Reading a nanobody interface on a VapC toxin, one mutation at a time

The surface covered by this binder is a patchwork of two short helical stretches, the loops beside them and the edge of a strand. Part of it is greasy, with phenylalanine, leucine and methionine side chains exposed, and part is acidic, with aspartates and glutamates in the loops and near a helix end. Much of the loop backbone is also open to hydrogen bonding. A binder therefore has to offer nonpolar side chains, positive charge and well-placed polar groups, each in the right spot.

The target is a type II toxin-antitoxin system VapC family toxin from Lautropia, and the sequence shown may be one domain of it. VapC toxins are typically ribonucleases that a partner antitoxin holds in check.

Target sequence: MNILCDTHVLLWFLDGQTRRFPAETLGLLMDEGNTLHYSDASIWEIAIKFKQKRPDFPYDPQHTVDALNDQEFLQVPIRLRHILETMKLPAVHGDPFDRLLLAQARADGFLLLTADRRILQYQDVLVRAV

The binder is a nanobody, a single antibody domain that makes contact mostly through three loops, CDR1, CDR2 and CDR3. Residues are numbered sequentially along each chain, not by an antibody scheme.

Starting binder sequence: EVQLVESGGGLVQAGGSLRLFCAASGFTSGYLISAWLRQAPGKRREWVALIYRNGNTAYADSVKDRFTISRDNAKNTVSLQMNSLKPEDTAIYFCARYRRRRFSLWGQGTQVTVSS

Folding the sequences together gives this model.
């Protein structure tokens, strides 16, 4: 399967926050038969939060990208088609980064693996909650 | 050249305990996860316990609350404490390192046999 991971899933997997995952979800992430992806939108979100210098968000965006590449996650760049796809999403109070991730998953046919159960309401996007 | 060597296997009666050790003979930096896997006769190899560099752990449901993985960085070892052993825990146990979407560095394995 082609899996797009949301920002929290990326960080939790790389940082070993294993209490966040059922063993089944860890098995999904570790299965080499699946192709894992990260979005530039997630890196942008990480960069914004890191710049705020919060003690509870120590994730350097460059170190995160290096770790993702080392673990063979594939980059999904933000394209105009993804931005325009966000206009087709229902009006939902949501983080613009989450909306763009949904749009990328919809446009490019990813399974979206997300920590946010509110995203499960989309019918025409394959979404799995952690 | 890095080598992993498992030890501590053996025969134990059901309900008993056993501790496995995995020693590394060289640098093992760059691996995301250290893990124990097992392969029972006629079955595929499956992971049972894993530990990240930061010390966080995860367990397969079949061994949760009975097995404990730990790491001793000074001795360059990873161990698996196995309590309340059951006949279905009978297998060859391997230690391995996970990097780049796969378990890529393996030991030769140690046999654990649990009699009823």
């Amino acid at each position: 399967m082609n899996i797009l991971c949301d920002t929290h899933v990326l960080l939790w997997f790389l940082d070993g926050q294993t209490r966040r995952f059922p063993a089944e979800t860890l098995g999904l992430l570790m299965d080499e038969g699946n192709t894992l992806h990260y979005s530039d939108a997630s890196i942008w979100e990480i960069a914004i939060k890191f710049k705020q210098k919060r003690p509870d968000f120590p994730y350097d965006p460059q170190h995160t990208v290096d770790a993702l590449n080392d673990q063979e996650f594939l980059q999904v760049p933000i394209r105009l088609r993804h931005i325009l796809e966000t206009m087709k999403l229902p009006a939902v109070h949501g983080d613009p980064f989450d909306r763009l991730l949904l749009a990328q998953a919809r446009a490019d046919g990813f399974l979206l693996l997300t920590a946010d159960r509110r995203i499960l309401q989309y019918q025409d996007v394959l979404v799995r909650a952690v | 050249e890095v080598q992993l060597v498992e030890s501590g296997g053996g025969l134990v009666q059901a309900g008993g305990s056993l501790r496995l050790f995995c020693a590394a003979s060289g640098f093992t930096s760059g691996y995301l996860i250290s893990a124990w896997l097992r392969q029972a006769p006629g079955k595929r190899r499956e992971w049972v316990a894993l530990i990240y560099r930061n010390g966080n752990t995860a367990y397969a449901d079949s061994v949760k609350d009975r097995f404990t993985i730990s790491r001793d960085n000074a001795k360059n070892t990873v161990s698996l404490q196995m309590n309340s052993l059951k006949p279905e825990d009978t297998a060859i146990y391997f230690c391995a390192r996970y990097r780049r979407r796969r378990f890529s560095l393996w030991g030769q394995g140690t046999q654990v046999t649990v009699s009823s």

In the starting model, binder L32 and I33 in CDR1 and L50 in CDR2 covered target F13, Q71 and M30. Binder Y52, N54, N56 and T57 in CDR2 hydrogen-bonded along target residues 13 to 18. In CDR3, binder R99, R100 and R102 formed salt bridges with target D70, E72 and E32, while R101 hydrogen-bonded to the backbone of L29, D31 and N34. None of what follows has been tested at the bench: the structures and the outcomes alike are computed, not measured.

The first variant carried Y52->W, in CDR2, and its predicted affinity was flagged up. Both side chains hydrogen-bonded to the backbone of target F13 and packed against G16 and T18. The tyrosine had also packed on F13, whereas the tryptophan reached D15 and L26. The larger aromatic surface may have helped by covering more of L26. W52 was kept in the best design so far.

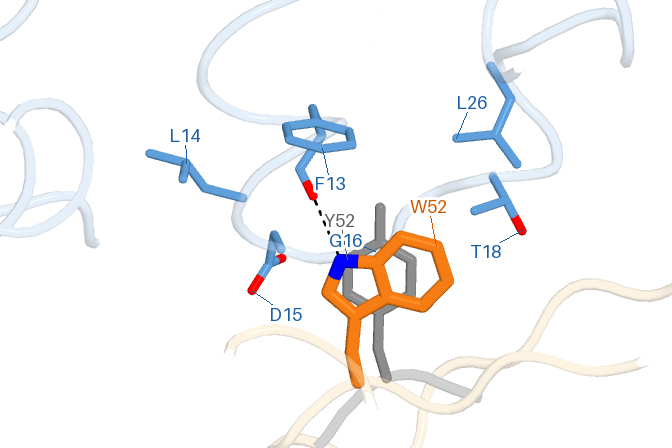
Close-up of Y52->W, old side chain in gray and new one in orange, with target residues F13, L14, D15, G16, T18 and L26 in blue. The close-ups each come from a single predicted structure, whose polar contacts are dashed; the text counts only contacts that most of the models share.

G30->K/R100->G, applied to the best design so far, yielded a tighter binder of the target, by prediction. Position 30 is in CDR1 and position 100 in CDR3. K30, like G30 before it, came only marginally near target D70. R100 had made a salt bridge with D70 and packed on E72; G100 gave up both and kept only the hydrogen bond from its own backbone to Q71. The contacts do not explain the gain, and the two mutations cannot be separated here. Both were kept.

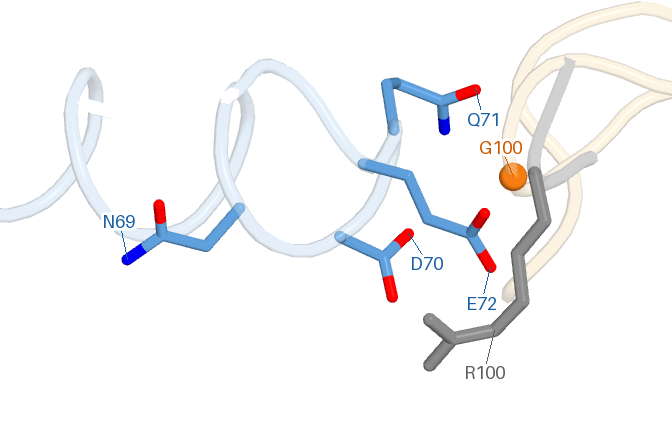
Close-up of R100->G, with target residues N69, D70, Q71 and E72.

With L50->N/N56->T, both in CDR2, the predicted affinity of the binder fell, and by a large margin. N50 still packed on target M30, as L50 had. T56 still packed on G16 but lost the side-chain hydrogen bond that N56 had made to the backbone of D15. That lost bond is a plausible contributor, as is the polar group now set against M30, but this variant cannot divide the blame. The best design so far was unchanged.

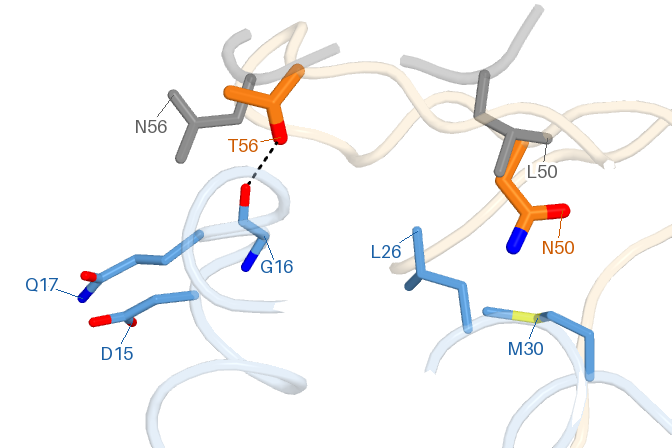
Close-up of L50->N/N56->T, with target residues D15, G16, Q17, L26 and M30.

It was through I33->F, in CDR1, that the binder was modified next, and its predicted affinity held about steady. I33 had only grazed target M30, while F33 packed on both M30 and F13. Elsewhere W52 lost its packing on L26, which may have offset the extra aromatic contact. The mutation was not kept.

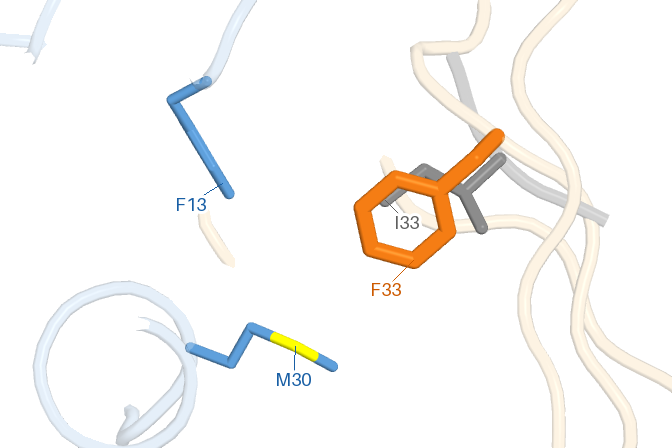
Close-up of I33->F, with target residues F13 and M30.

The variant with R101->Y, in CDR3, was flagged down for predicted affinity, a plain loss. R101 had used its side chain to hydrogen-bond to the backbone of target L29, D31 and N34, and had packed on L36, Q71 and E72. Y101 kept the packing on L36 and E72 and gained a backbone-to-backbone hydrogen bond with Q71, but all three side-chain hydrogen bonds were gone. Tyrosine, with its single hydroxyl, probably could not stand in for arginine's several polar groups. R101 stayed.

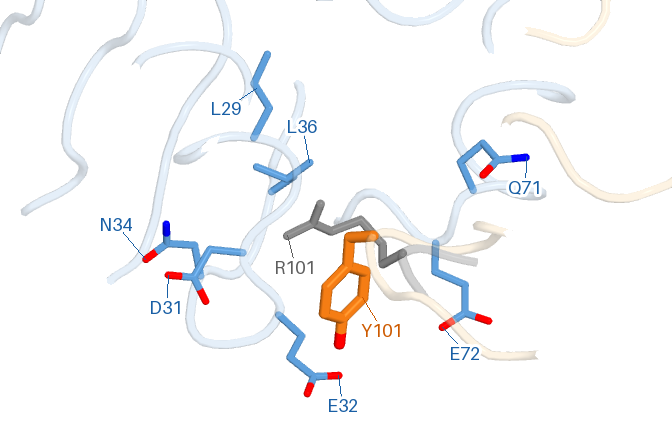
Close-up of R101->Y, with target residues L29, D31, E32, N34, L36, Q71 and E72.

A58->S, applied at the end of the CDR2 contact region, yielded a binder predicted to be about equivalent to the best design so far. A58 had packed on target T18. S58 did the same and added a hydrogen bond to T18, but the neighboring T57 lost the one its backbone had made to that residue. The gain and the loss may simply have cancelled. A58 was retained.

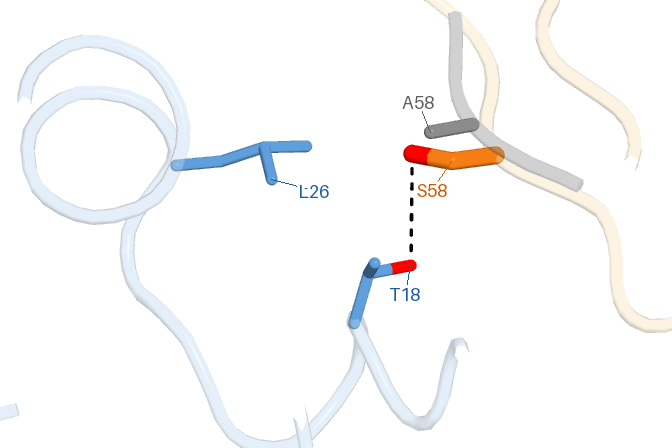
Close-up of A58->S, with target residues T18 and L26.

With L32->S/R102->K, one mutation in CDR1 and one in CDR3, the predicted affinity fell. L32 had packed on target F13 and Q71; S32 made a hydrogen bond to Q71 but no longer covered F13. R102 had packed on E32 and formed a salt bridge with E72; K102 kept the packing but not the salt bridge, even though it carries the same charge. Either loss could have mattered, and the pair does not say which. Neither mutation was adopted.

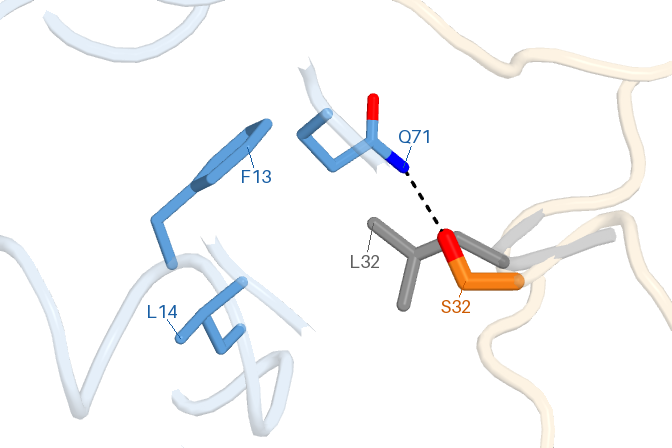
Close-up of L32->S, with target residues F13, L14 and Q71.

It was through N56->D, in CDR2, that the binder was modified, and its predicted affinity dropped sharply. The two side chains are nearly the same size, and both packed on target G16. The difference was that N56 had hydrogen-bonded to the backbone of D15, and D56 did not. Losing that bond, with an added negative charge close to an acidic residue, probably accounts for much of the drop. N56 stayed in place.

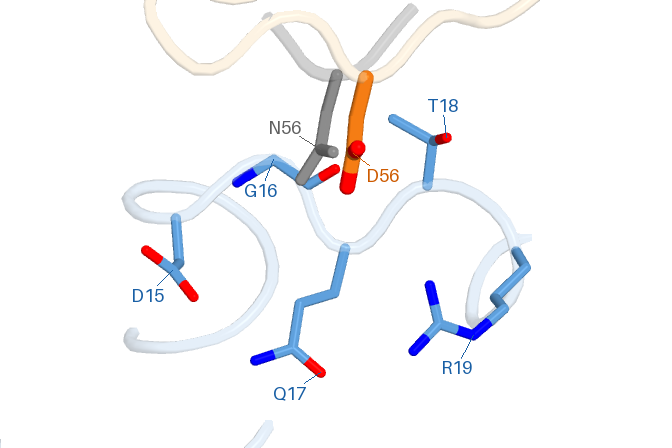
Close-up of N56->D, with target residues D15, G16, Q17, T18 and R19.

The variant with L32->F, in CDR1, was also flagged down in predicted affinity, again plainly. L32 had packed on target F13 and Q71, but F32 held no steady contact with the target. Its neighbor Y31 moved onto D66, A67 and D70, while R99 lost its salt bridge with D70. The bulkier ring probably did not fit where leucine had. The best design so far kept L32.

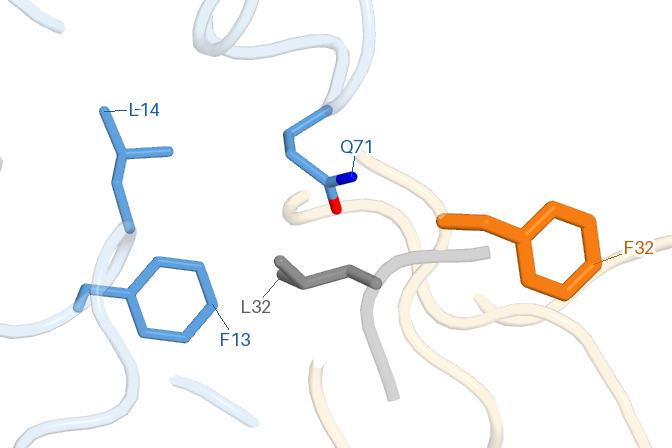
Close-up of L32->F, with target residues F13, L14 and Q71.

R102->Y, applied in CDR3, yielded a looser binder of the target, according to the prediction. Y102 still packed on target E32, as R102 had, but the salt bridge with E72 was gone. Tyrosine is neutral, so it could not replace that charge pairing, which is the likeliest reason for the loss. R102 was kept.

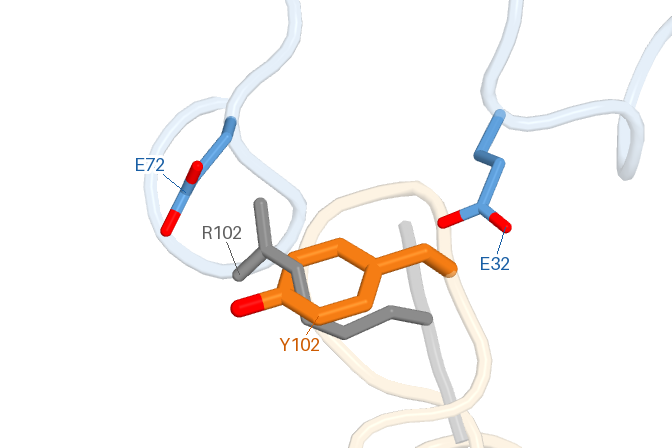
Close-up of R102->Y, with target residues E32 and E72.

With G100->S/R102->F, both in CDR3, the predicted affinity fell. S100 made more contacts than G100: it kept a backbone hydrogen bond with target Q71, added a side-chain one to the backbone of L36, and packed on L36, E72 and F73. F102, by contrast, lost the salt bridge with E72 and only skimmed E32 and E72. R101 also lost its hydrogen bonds to L29 and D31. Removing a positive charge from an acidic area may have cost more than the new contacts returned, but the mutations came together. The variant was set aside.

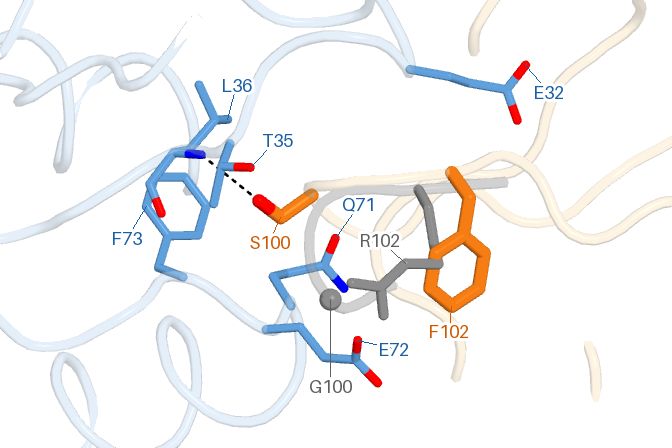
Close-up of G100->S/R102->F, the old binder laid onto the new pose, with target residues E32, T35, L36, Q71, E72 and F73.

It was through G100->N, in CDR3, that the binder was modified, and its predicted affinity fell. N100 preserved the backbone hydrogen bond to target Q71 and even gained packing on E72. On contacts alone it should have done no worse, so they do not explain the result. G100 remained.

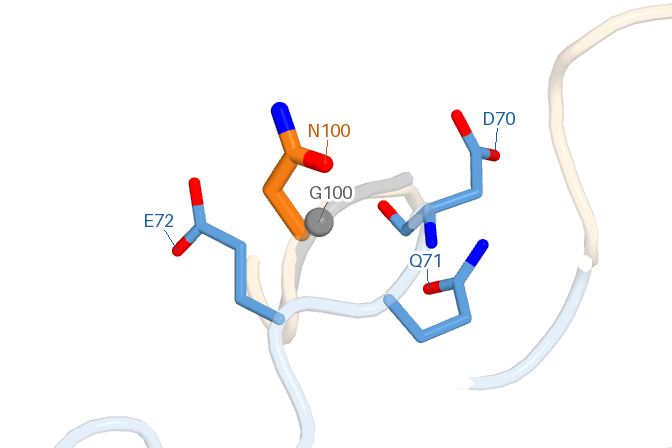
Close-up of G100->N, with target residues D70, Q71 and E72.

The variant with L50->E, in CDR2, was flagged far down in predicted affinity. L50 had packed on target M30. For E50 the model did not settle on a placement reliable enough to read contacts from. A likely reason is that a charged side chain was poorly suited to a spot facing nonpolar methionine. L50 stayed.

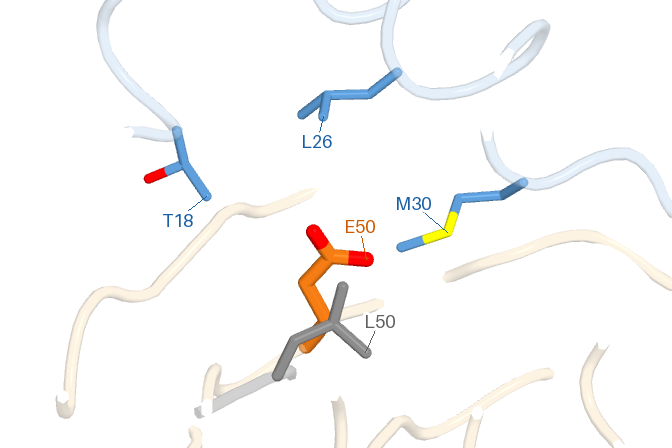
Close-up of L50->E, with target residues T18, L26 and M30.

W52->Y, applied in CDR2 to the best design so far, yielded a tighter binder of the target, by prediction. This put back the residue the starting design had carried, now alongside K30 and G100. Y52 kept the side-chain hydrogen bond to the backbone of target F13 and the packing on G16 and T18, regained packing on F13, and gave up D15 and L26. Nearby, W47 gained packing on A23 and M30, while N56 lost its hydrogen bond to D15. The contacts do not settle why each direction of this exchange was favored in its turn; the surrounding sequence had changed in between. Y52 was kept.

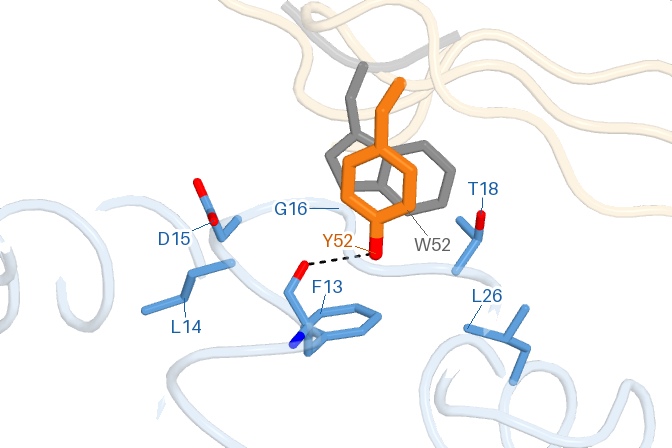
Close-up of W52->Y, with target residues F13, L14, D15, G16, T18 and L26.

With A58->Q, in CDR2, the predicted affinity fell by a large margin. Q58 still packed on target T18, as A58 had, and also reached L26. More contact did not mean a better prediction: the longer polar side chain was probably too large for this spot and a poor partner for a leucine. A58 was retained.

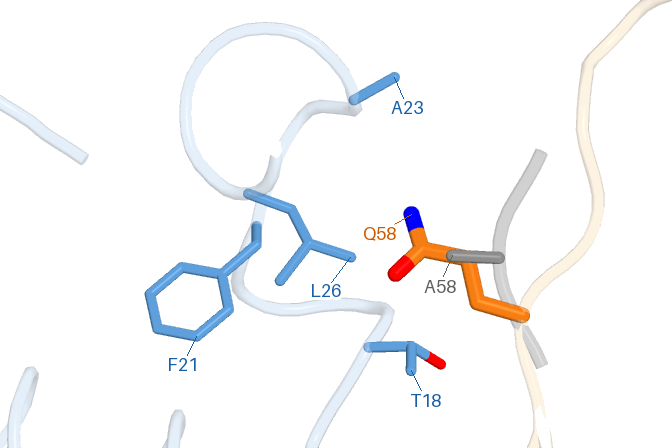
Close-up of A58->Q, with target residues T18, F21, A23 and L26.

It was through L32->H, in CDR1, that the binder was modified, and its predicted affinity dropped heavily. H32 made a hydrogen bond to target D70 and still packed on Q71, but L32's packing on F13 was lost. Y52 also came away from F13. Trading a nonpolar contact for a polar one probably did not pay here. L32 stayed.

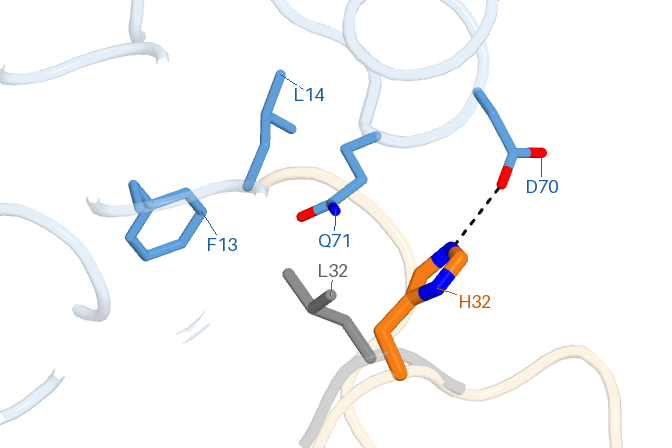
Close-up of L32->H, with target residues F13, L14, D70 and Q71.

The variant with N56->G/G100->D, one mutation in CDR2 and one in CDR3, was flagged far down in predicted affinity. N56 had by now been hydrogen-bonding to the backbone of target G16; G56, with no side chain to do so, only brushed G16 and T18. D100 lost the backbone hydrogen bond to Q71 and placed a negative charge close to E72, where repulsion is likely. Both changes look unfavorable, but their shares cannot be told apart. Neither was kept.

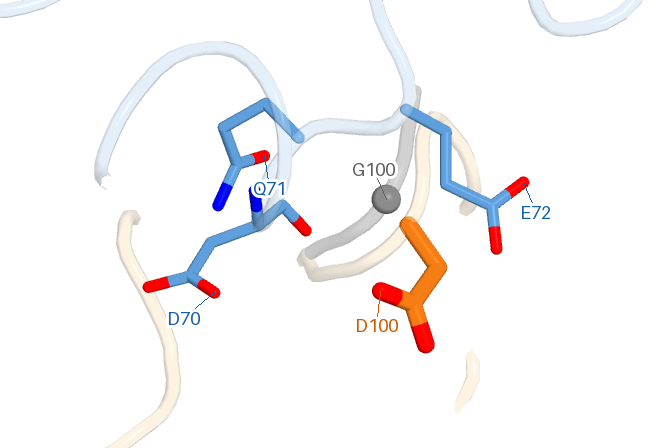
Close-up of G100->D, with target residues D70, Q71 and E72.

The overall best was therefore the variant that returned Y52 while keeping K30 and G100. It differed from the starting design at just those two positions, 30 and 100, and was predicted to bind far better than it.

Best design sequence: EVQLVESGGGLVQAGGSLRLFCAASGFTSKYLISAWLRQAPGKRREWVALIYRNGNTAYADSVKDRFTISRDNAKNTVSLQMNSLKPEDTAIYFCARYRGRRFSLWGQGTQVTVSS

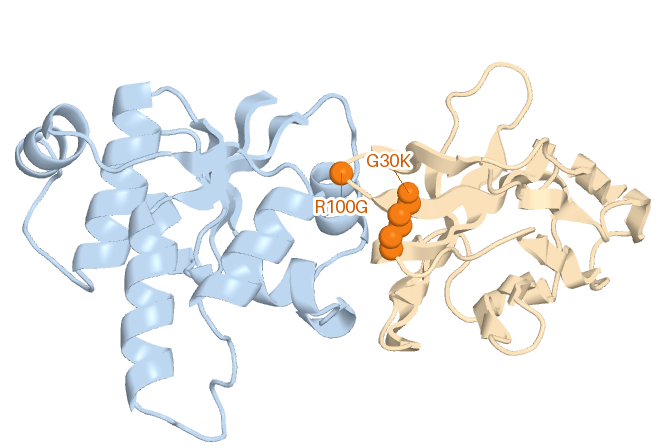
The whole final complex, target in pale blue and binder in pale orange, with the side chains that differ from the start as orange spheres.

What does this target want from a binder? Against the nonpolar patch around target F13 and M30, the predictions favored leucine at binder positions 32 and 50. At 32, phenylalanine and histidine each lowered the prediction, as did serine in a paired variant. At 50, glutamate was strongly disfavored, and asparagine was part of a pair that did badly. Position 33 was more forgiving, accepting isoleucine or phenylalanine about equally.

Along the target loop from D15 to T18, the predictions favored asparagine at 56, whose side chain hydrogen-bonded to the backbone of D15 or G16. Aspartate alone was far worse, and threonine and glycine each appeared in poor pairs. Position 52 wanted an aromatic residue able to hydrogen-bond to the backbone of F13; tyrosine or tryptophan came out ahead depending on the rest of the sequence. Position 58 wanted something small, alanine or serine, and not glutamine.

Toward the target's acidic side, the predictions favored arginine at 101, for its hydrogen bonds to backbone, and at 102, near E32 and E72. The salt bridge at 102 shifted between models and is absent from the final one, so its exact role is uncertain. Glycine at 100 was preferred to asparagine, and paired variants with serine or aspartate there also fell. Whether K30 or G100 brought the early gain remains open, because they arrived together. The broader lesson is that new contacts did not guarantee a better prediction: what the models favored was a side chain whose size, charge and polarity suited its particular spot.